Engineer: The target is a DUF3077 domain-containing protein from Pseudomonas: MTHLKNTTAPPKSQVAVTKAHDFRPINPAGDEILQVRSGVCVIDALEDSSCLLSEVLLFIRDHLDEDAGLKVSGVYLLQEHLINAKAVLDASVSGLMAQRSGGAP

The starting design is a 71-residue minibinder: DRLARLIETYEGFDEVARDYLRAGDYPDGARALIKIEDFVEELLDVLEEIPLDDPDAAPFVRPRDRARARR

Backbone model:
């Protein structure tokens, strides 16, 4: 074997992409101000969310061992970053589900 | 201690999800991503439970509740 070929060359588009996903409600009507755009390669989206989550987790770990701990503003910032990462993951899961057999129900 | 366990669980799912997506195994990749979503939800719950020890700070309203109040 000069080259191991594990290619599955599907006849359709090569990679799944995100579906648009709105998040972060801004009023009592539930209007959402932020959106994960559609069409982002889900592998790239996963890498983005992975970097965010890694930074959040390291920051939390470093600050939990300090005498001062986390401040209120620090907790809110961490929550906002986590919400962003989750929105990217949600858009990626939606895209993967739609990619199955061209979106058959 | 709980956070350290969550971090280890996340790293395992991240590698698995990447491998499935590269192989084009979208059903298994989606399942791995859903596990990561569950991890993020758990971490958000932990952060909401952390008591804040700054007695000089006004109690913060969550951003969602703050947006409602400002309307």
């Amino acid at each position: 074997m000069t080259h191991l070929k594990n290619t599955t060359a599907p006849p359709k588009s090569q990679v799944a992409v995100t579906k648009a996903h709105d998040f972060r409600p801004i009023n009592p009507a539930g209007d959402e101000i932020l959106q994960v755009r559609s069409g982002v390669c889900v592998i790239d989206a996963l890498e983005d969310s992975s970097c965010l989550l890694s930074e959040v987790l390291l920051f939390i770990r470093d600050h939990l061992d300090e005498d001062a701990g986390l401040k209120v503003s620090g907790v809110y910032l961490l929550q906002e970053h986590l919400i962003n990462a989750k929105a990217v993951l949600d858009a990626s899961v939606s895209g993967l589900m739609a990619q199955r057999s061209g979106g058959a129900p | 201690d709980r956070l350290a366990r969550l971090i280890e669980t996340y790293e395992g799912f991240d590698e698995v999800a990447r491998d499935y997506l590269r192989a084009g195994d979208y059903p298994d990749g989606a399942r791995a991503l859903i596990k990561i979503e569950d991890f993020v939800e758990e971490l958000l719950d932990v952060l909401e439970e952390i008591p804040l020890d700054d007695p000089d700070a006004a109690p913060f309203v969550r951003p969602r509740d703050r947006a409602r109040a400002r309307r």

How does it sit?

Analyst: Its first two helices lie against a largely hydrophobic surface on the target's helices, while a loop and a third helix reach the target's Tyr76 and Pro25. All the structures and binding effects here come from computation rather than measurement.

Engineer: Does binding survive A67I intact?

Analyst: Yes, it is predicted to stay about the same. Neither side chain at this third-helix position makes steady contact with the target, and the parent sequence stands.

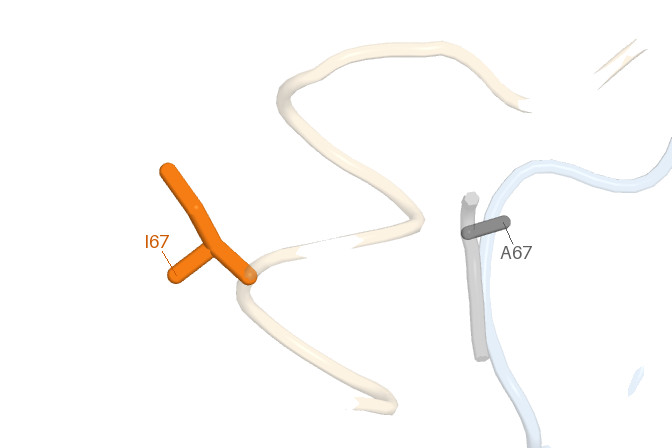
A67I, with no target residue near enough to draw; close-ups show old side chains gray, new ones orange and target residues blue. In every panel, a dashed line is a polar contact in that particular model; only those that persist from model to model count as bonds in the text.

Engineer: Does Y10F compromise recognition of the target?

Analyst: No, predicted recognition improves, making this the parent sequence. In the first helix, Tyr10 hydrogen-bonds to the target's Ser50 and rests on Leu53 and Leu57. Phenylalanine gives up the hydrogen bonding but packs against all three, suggesting that this greasy site values the ring over the hydroxyl.

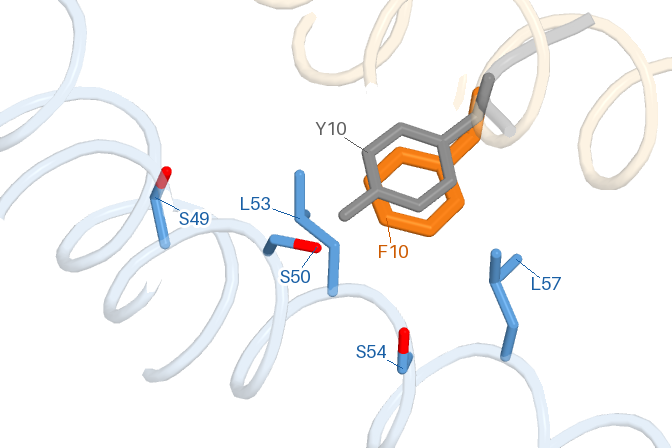
Y10F beside the target's Ser50, Leu53, Ser54 and Leu57.

Engineer: Tighter or looser binding after V40F?

Analyst: Looser, by prediction, so Val40 stays. It nestles from the second helix among the target's Leu53, Leu82 and Lys86. With phenylalanine no reliable pose emerges, perhaps because the ring is too large.

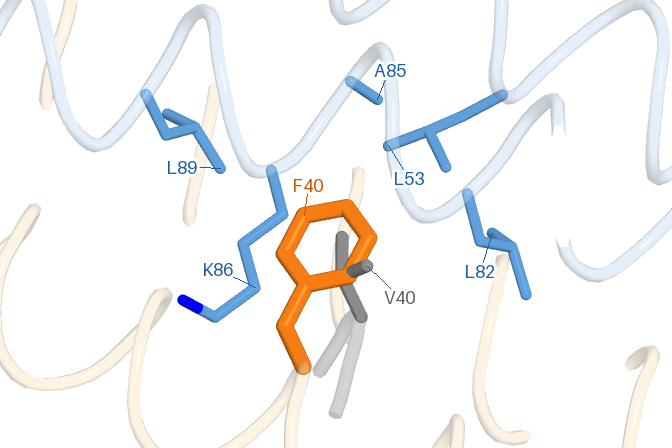
V40F near the target's Leu53, Leu82 and Lys86.

Engineer: Does binding hold up with L43W?

Analyst: No, it weakens in the model, and Leu43 stays. One turn further along, this leucine touches the target's Leu82. Tryptophan leaves the binder's placement uncertain, again suggesting limited room.

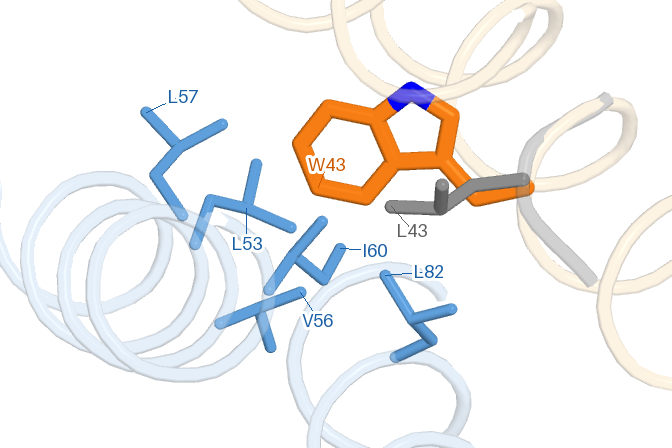
L43W near the target's Leu57, Ile60 and Leu82.

Engineer: Does R68I+R70A compromise recognition?

Analyst: No, computed recognition improves, and both join the parent sequence. Neither third-helix arginine has a steady partner, nor does Ile68, but Ala70 reaches the target's Pro28. The binder's Arg64 also gains a salt bridge to the target's Glu80. Neither substitution can be credited alone.

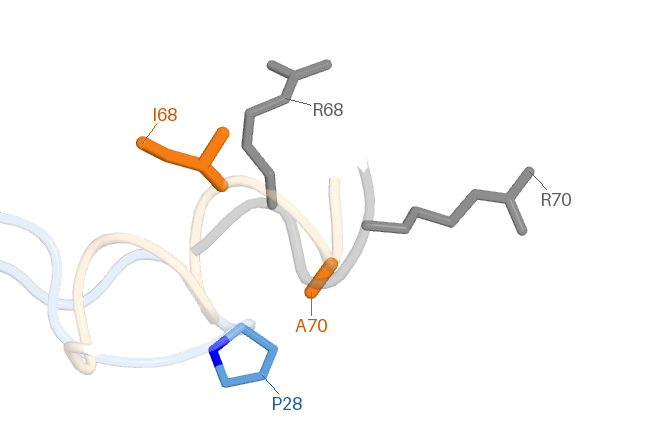
R68I+R70A with the target's Pro28.

Engineer: Tighter or looser after F60V?

Analyst: Tighter, as modelled, so it is carried forward. This loop position trades the target's Tyr76 for Val75. The binder's Ile50 and Pro51 now meet the target's Leu64, and its Val61 backbone hydrogen-bonds to Gln79, although the Glu80 bridge from Arg64 goes. The smaller side chain may let the loop settle better.

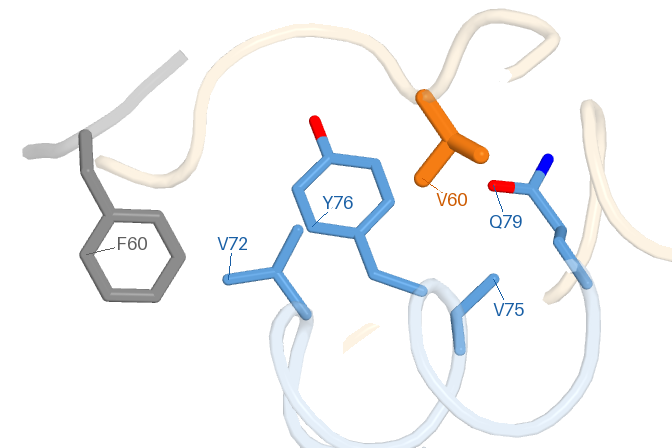
F60V beside the target's Val75, Tyr76 and Gln79.

Engineer: Does binding survive D14E+L33R+D53S+R66A?

Analyst: No, predicted binding weakens greatly, with no dependable pose, and the candidate is dropped. In the parent sequence, Asp14 hydrogen-bonds to the target's Ser50, while Asp53 and Arg66 form salt bridges with its Lys71 and Glu80. The binder's Leu33 sits among the target's Leu46, Ser92, Val93 and Leu96. Burying arginine there is plausibly costly, but any of the substitutions could contribute.

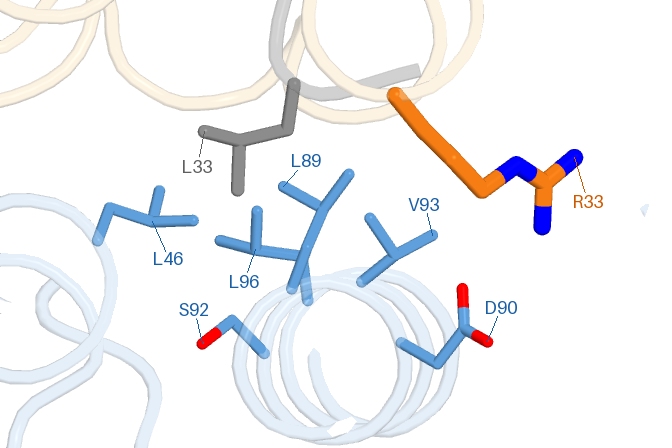
L33R near the target's Leu46, Val93 and Leu96.

Engineer: Is recognition compromised by L3I?

Analyst: No, it is predicted to improve, and Ile3 enters the parent sequence. Both side chains touch the target's Ile60 and Arg61 from the start of the first helix, so the contacts don't explain the gain.

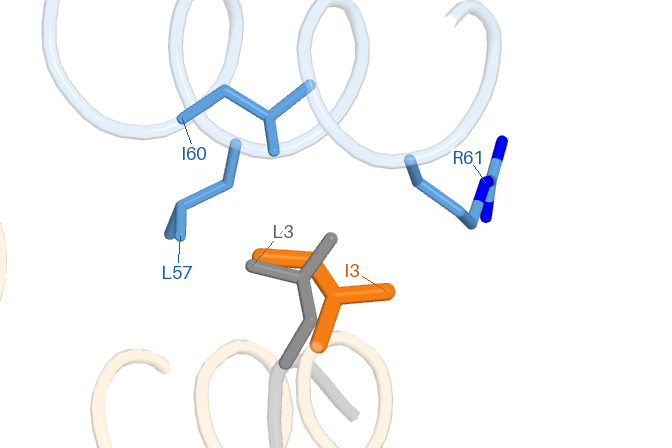
L3I beside the target's Leu57, Ile60 and Arg61.

Engineer: Tighter or looser with L33I+L47F+D53G+R64W?

Analyst: Looser in the prediction, so none is kept. The pose shifts, and Ile33 holds the target's Val93 and adds Leu89 but loses Leu46, Ser92 and Leu96. Phe47 keeps the leucine's partners and adds the target's Val75. Gly53 and Trp64 lose their hold, including salt bridges to the target's Lys71 and Glu80. The losses seem to outweigh the gains, with no single cause isolated.

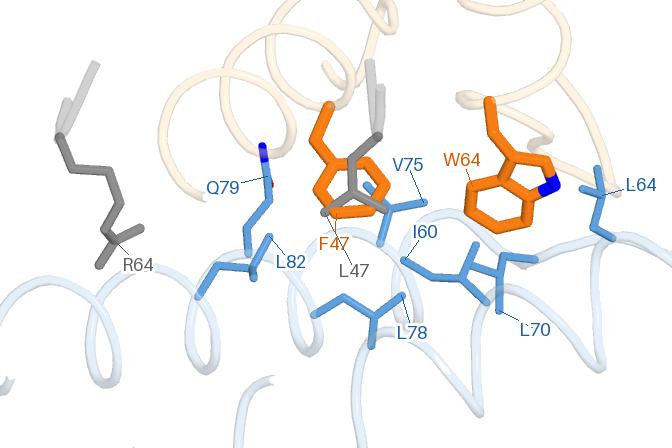
L47F+R64W with the target's Ile60, Val75, Leu78 and Leu82.

Engineer: Does binding come through P63Q intact?

Analyst: No, modelled binding weakens, and Pro63 stays. Neither residue steadily touches the target, yet the binder's Leu47 loses the target's Ile60 and Leu82, and its Ile50 loses Leu70. Proline may help by shaping the turn from the loop into the third helix.

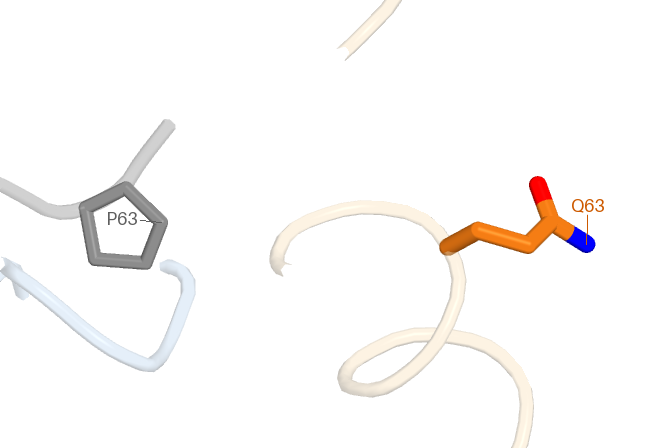
P63Q, with no target residue close enough to draw.

Engineer: Does R18N+L33R+E37Q+R62P compromise recognition?

Analyst: Yes, severely in the prediction, and the parent sequence stands. No convincing pose remains. Originally, Arg18 pairs with the target's Glu47, Glu37 hydrogen-bonds to its Asp90 backbone despite their like charges, and Arg62 hydrogen-bonds to its Gln79. Arginine again replaces the well-packed Leu33, which is suspicious, though that substitution never appears alone.

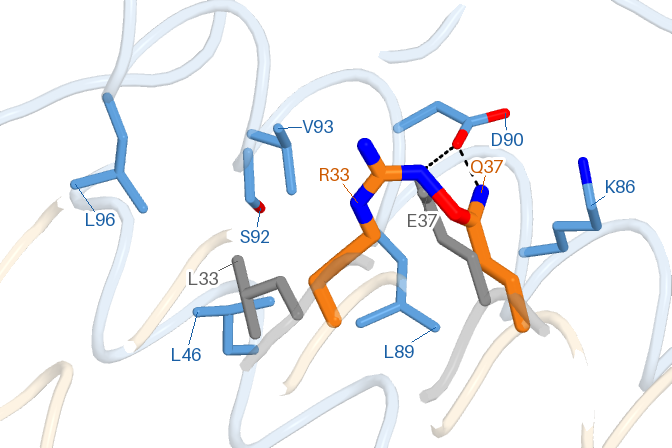
L33R+E37Q near the target's Leu46, Asp90, Val93 and Leu96.

Engineer: Tighter or looser after E41Q?

Analyst: Much looser, as computed, so Glu41 stays. From the second helix it forms a salt bridge with the target's Lys86, which glutamine only grazes. The binder's Leu21 and Leu47 also lose some packing. Since the side chains are similar in size, charge is the likely difference.

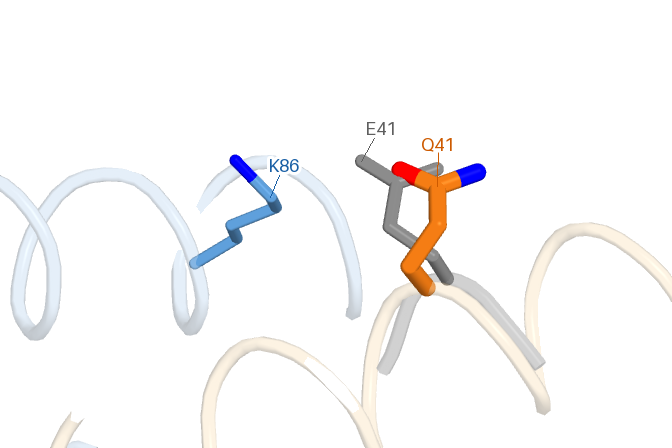
E41Q beside the target's Lys86.

Engineer: Does binding survive L44N intact?

Analyst: Yes, with little predicted change, and the parent sequence stands. Leu44 lies against the target's Gln79 and Leu82, which asparagine scarcely reaches, and neighboring binder residues lose packing too. The contacts don't explain this tolerance.

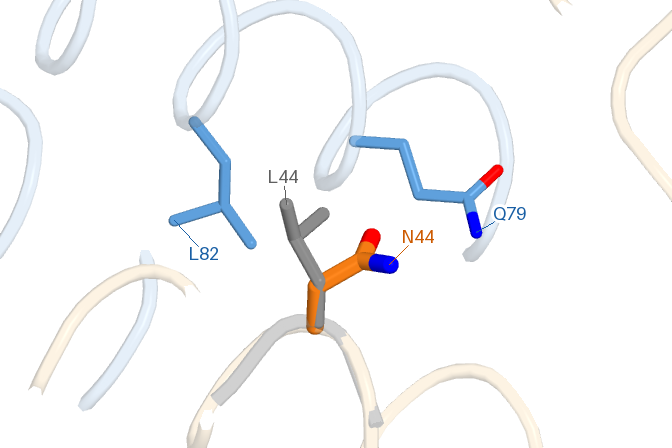
L44N beside the target's Gln79 and Leu82.

Engineer: Does P51A compromise recognition?

Analyst: No, modelled recognition is essentially unaffected, and Pro51 stays. The binder's loop loses backbone hydrogen bonding to the target's Leu70, while alanine picks up the target's Val75, perhaps compensating.

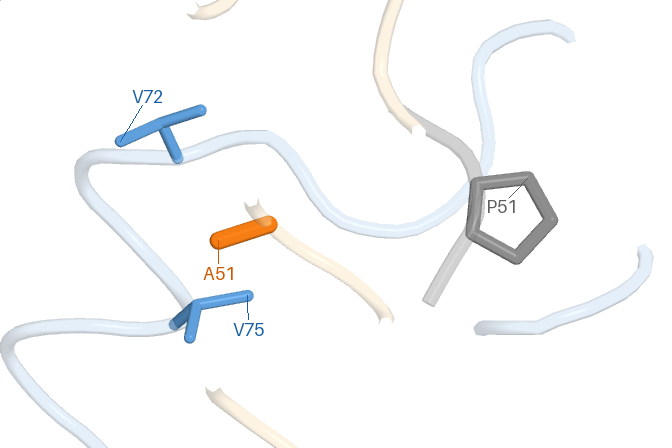
P51A with the target's Val72 and Val75.

Engineer: Tighter or looser with D1S+R22A+I34Q+F39I?

Analyst: Tighter by prediction, and the whole set joins the parent sequence. Position 1 has no steady contact either way, Ala22 gives up a faint touch on the target's Ile43, Gln34 keeps Val93, and Ile39 loses Leu57. Elsewhere, the binder's Leu21 gains the target's Ile43, and its Leu47 trades Leu82 for Val75. The contacts offer no clear reason for the improvement.

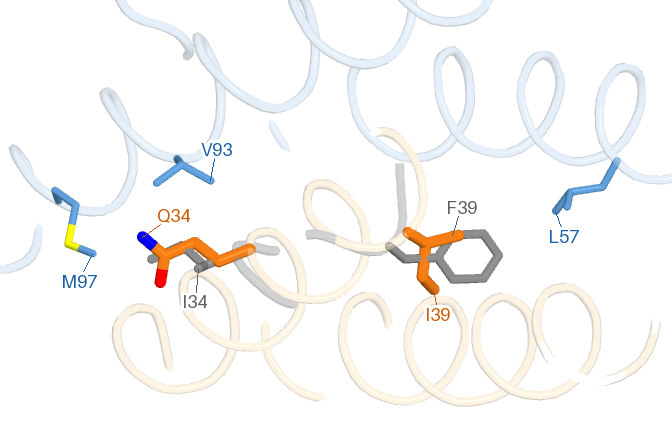
I34Q+F39I near the target's Leu57, Val93 and Met97.

Engineer: Does binding survive A67I in this parent sequence?

Analyst: Yes, at about the same predicted strength, so Ala67 stays. Alanine now touches the target's Pro25 and Ile26. Isoleucine extends to Asn27 and Pro28, while the binder's Arg64 loses Pro25. Extra coverage of this target loop apparently adds little.

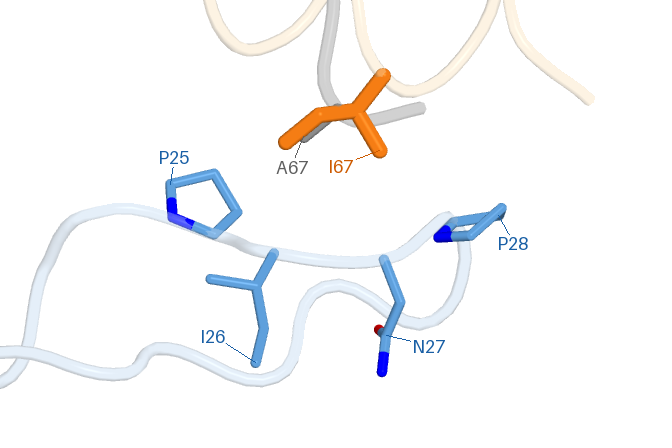
A67I beside the target's Pro25, Ile26, Asn27 and Pro28.

Engineer: Does F10D compromise recognition?

Analyst: Yes, predicted recognition suffers, and Phe10 stays. Aspartate still meets the target's Leu53 and Leu57 but loses Ser50 and Ser54. A short, charged group probably suits those leucines poorly, consistent with phenylalanine also beating the more polar tyrosine.

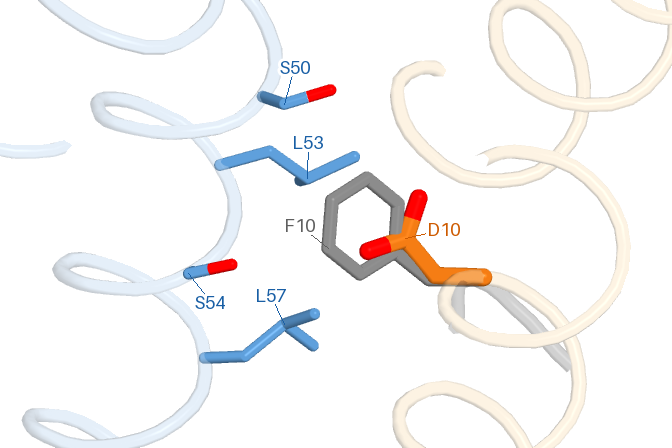
F10D beside the target's Ser50, Leu53, Ser54 and Leu57.

Engineer: Tighter or looser after I68M?

Analyst: Neither, really, in the model, so Ile68 stays. Isoleucine brushes the target's Asn27 and Pro28. Methionine settles on Pro28, but the binder's Arg64 loses Pro25, perhaps an even trade.

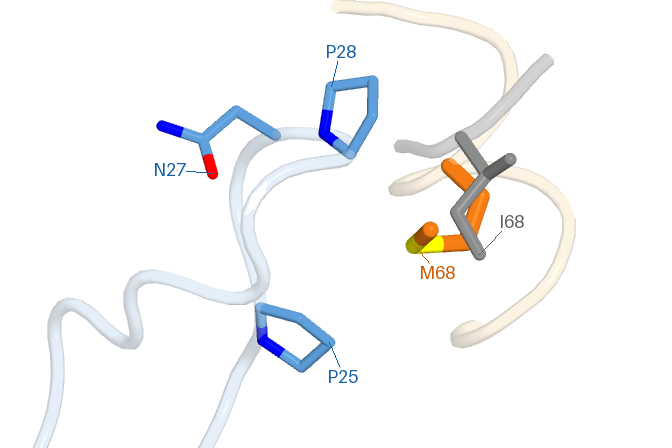
I68M near the target's Pro25, Asn27 and Pro28.

Engineer: Does binding survive L47E intact?

Analyst: No, it is predicted to weaken, and Leu47 stays. Late in the second helix, leucine packs against the target's Ile60, Val75, Leu78 and Gln79. Glutamate loses Ile60 and brings charge into mostly nonpolar surroundings, a likely penalty.

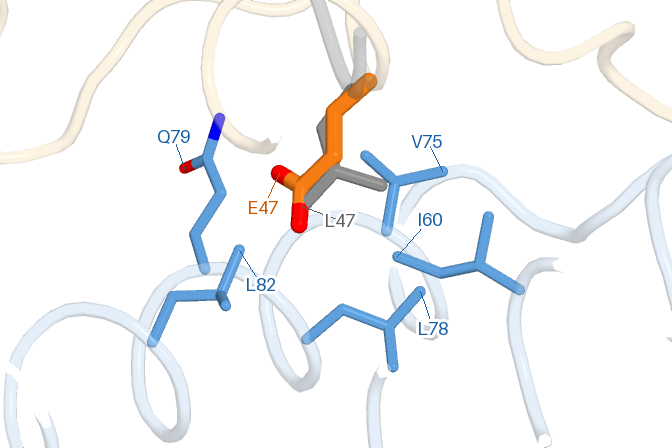
L47E among the target's Ile60, Val75, Leu78 and Gln79.

Engineer: Which design is best overall?

Analyst: The one carrying D1S+L3I+Y10F+R22A+I34Q+F39I+F60V+R68I+R70A, with a confidently modelled interface and far better predicted binding than the start: SRIARLIETFEGFDEVARDYLAAGDYPDGARALQKIEDIVEELLDVLEEIPLDDPDAAPVVRPRDRAIAAR

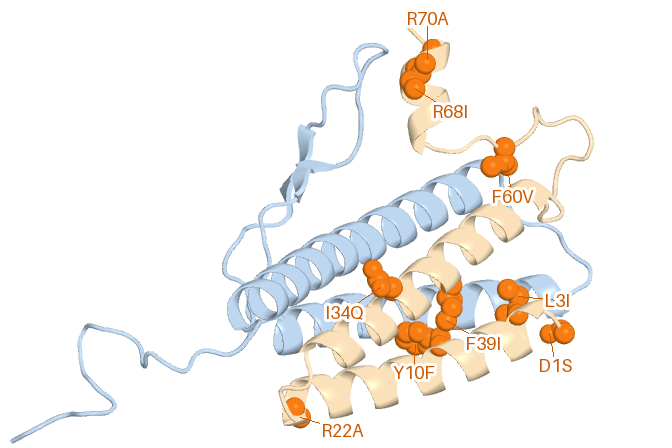
The final complex, with the target pale blue, the binder pale orange and side chains that differ from the start as orange spheres.

Engineer: What does this target want from a binder?

Analyst: The predictions favor a well-fitted hydrophobic core. On the binder, that means Ile3 against the target's Ile60, Phe10 over its Leu53 and Leu57, and moderately sized aliphatic side chains at 40, 43 and 47. Leu33 probably belongs there too, though it changes only alongside other positions.

They also favor an acid at binder position 41 facing the target's Lys86, although the final model shows packing there without the salt bridge. Valine is preferred to phenylalanine at binder position 60, and proline to glutamine at 63, while 44, 51, 67 and 68 tolerate the alternatives tried. They argue against large rings at 40 and 43, acids at 10 and 47, neutralizing Glu41 and, less certainly, arginine at 33.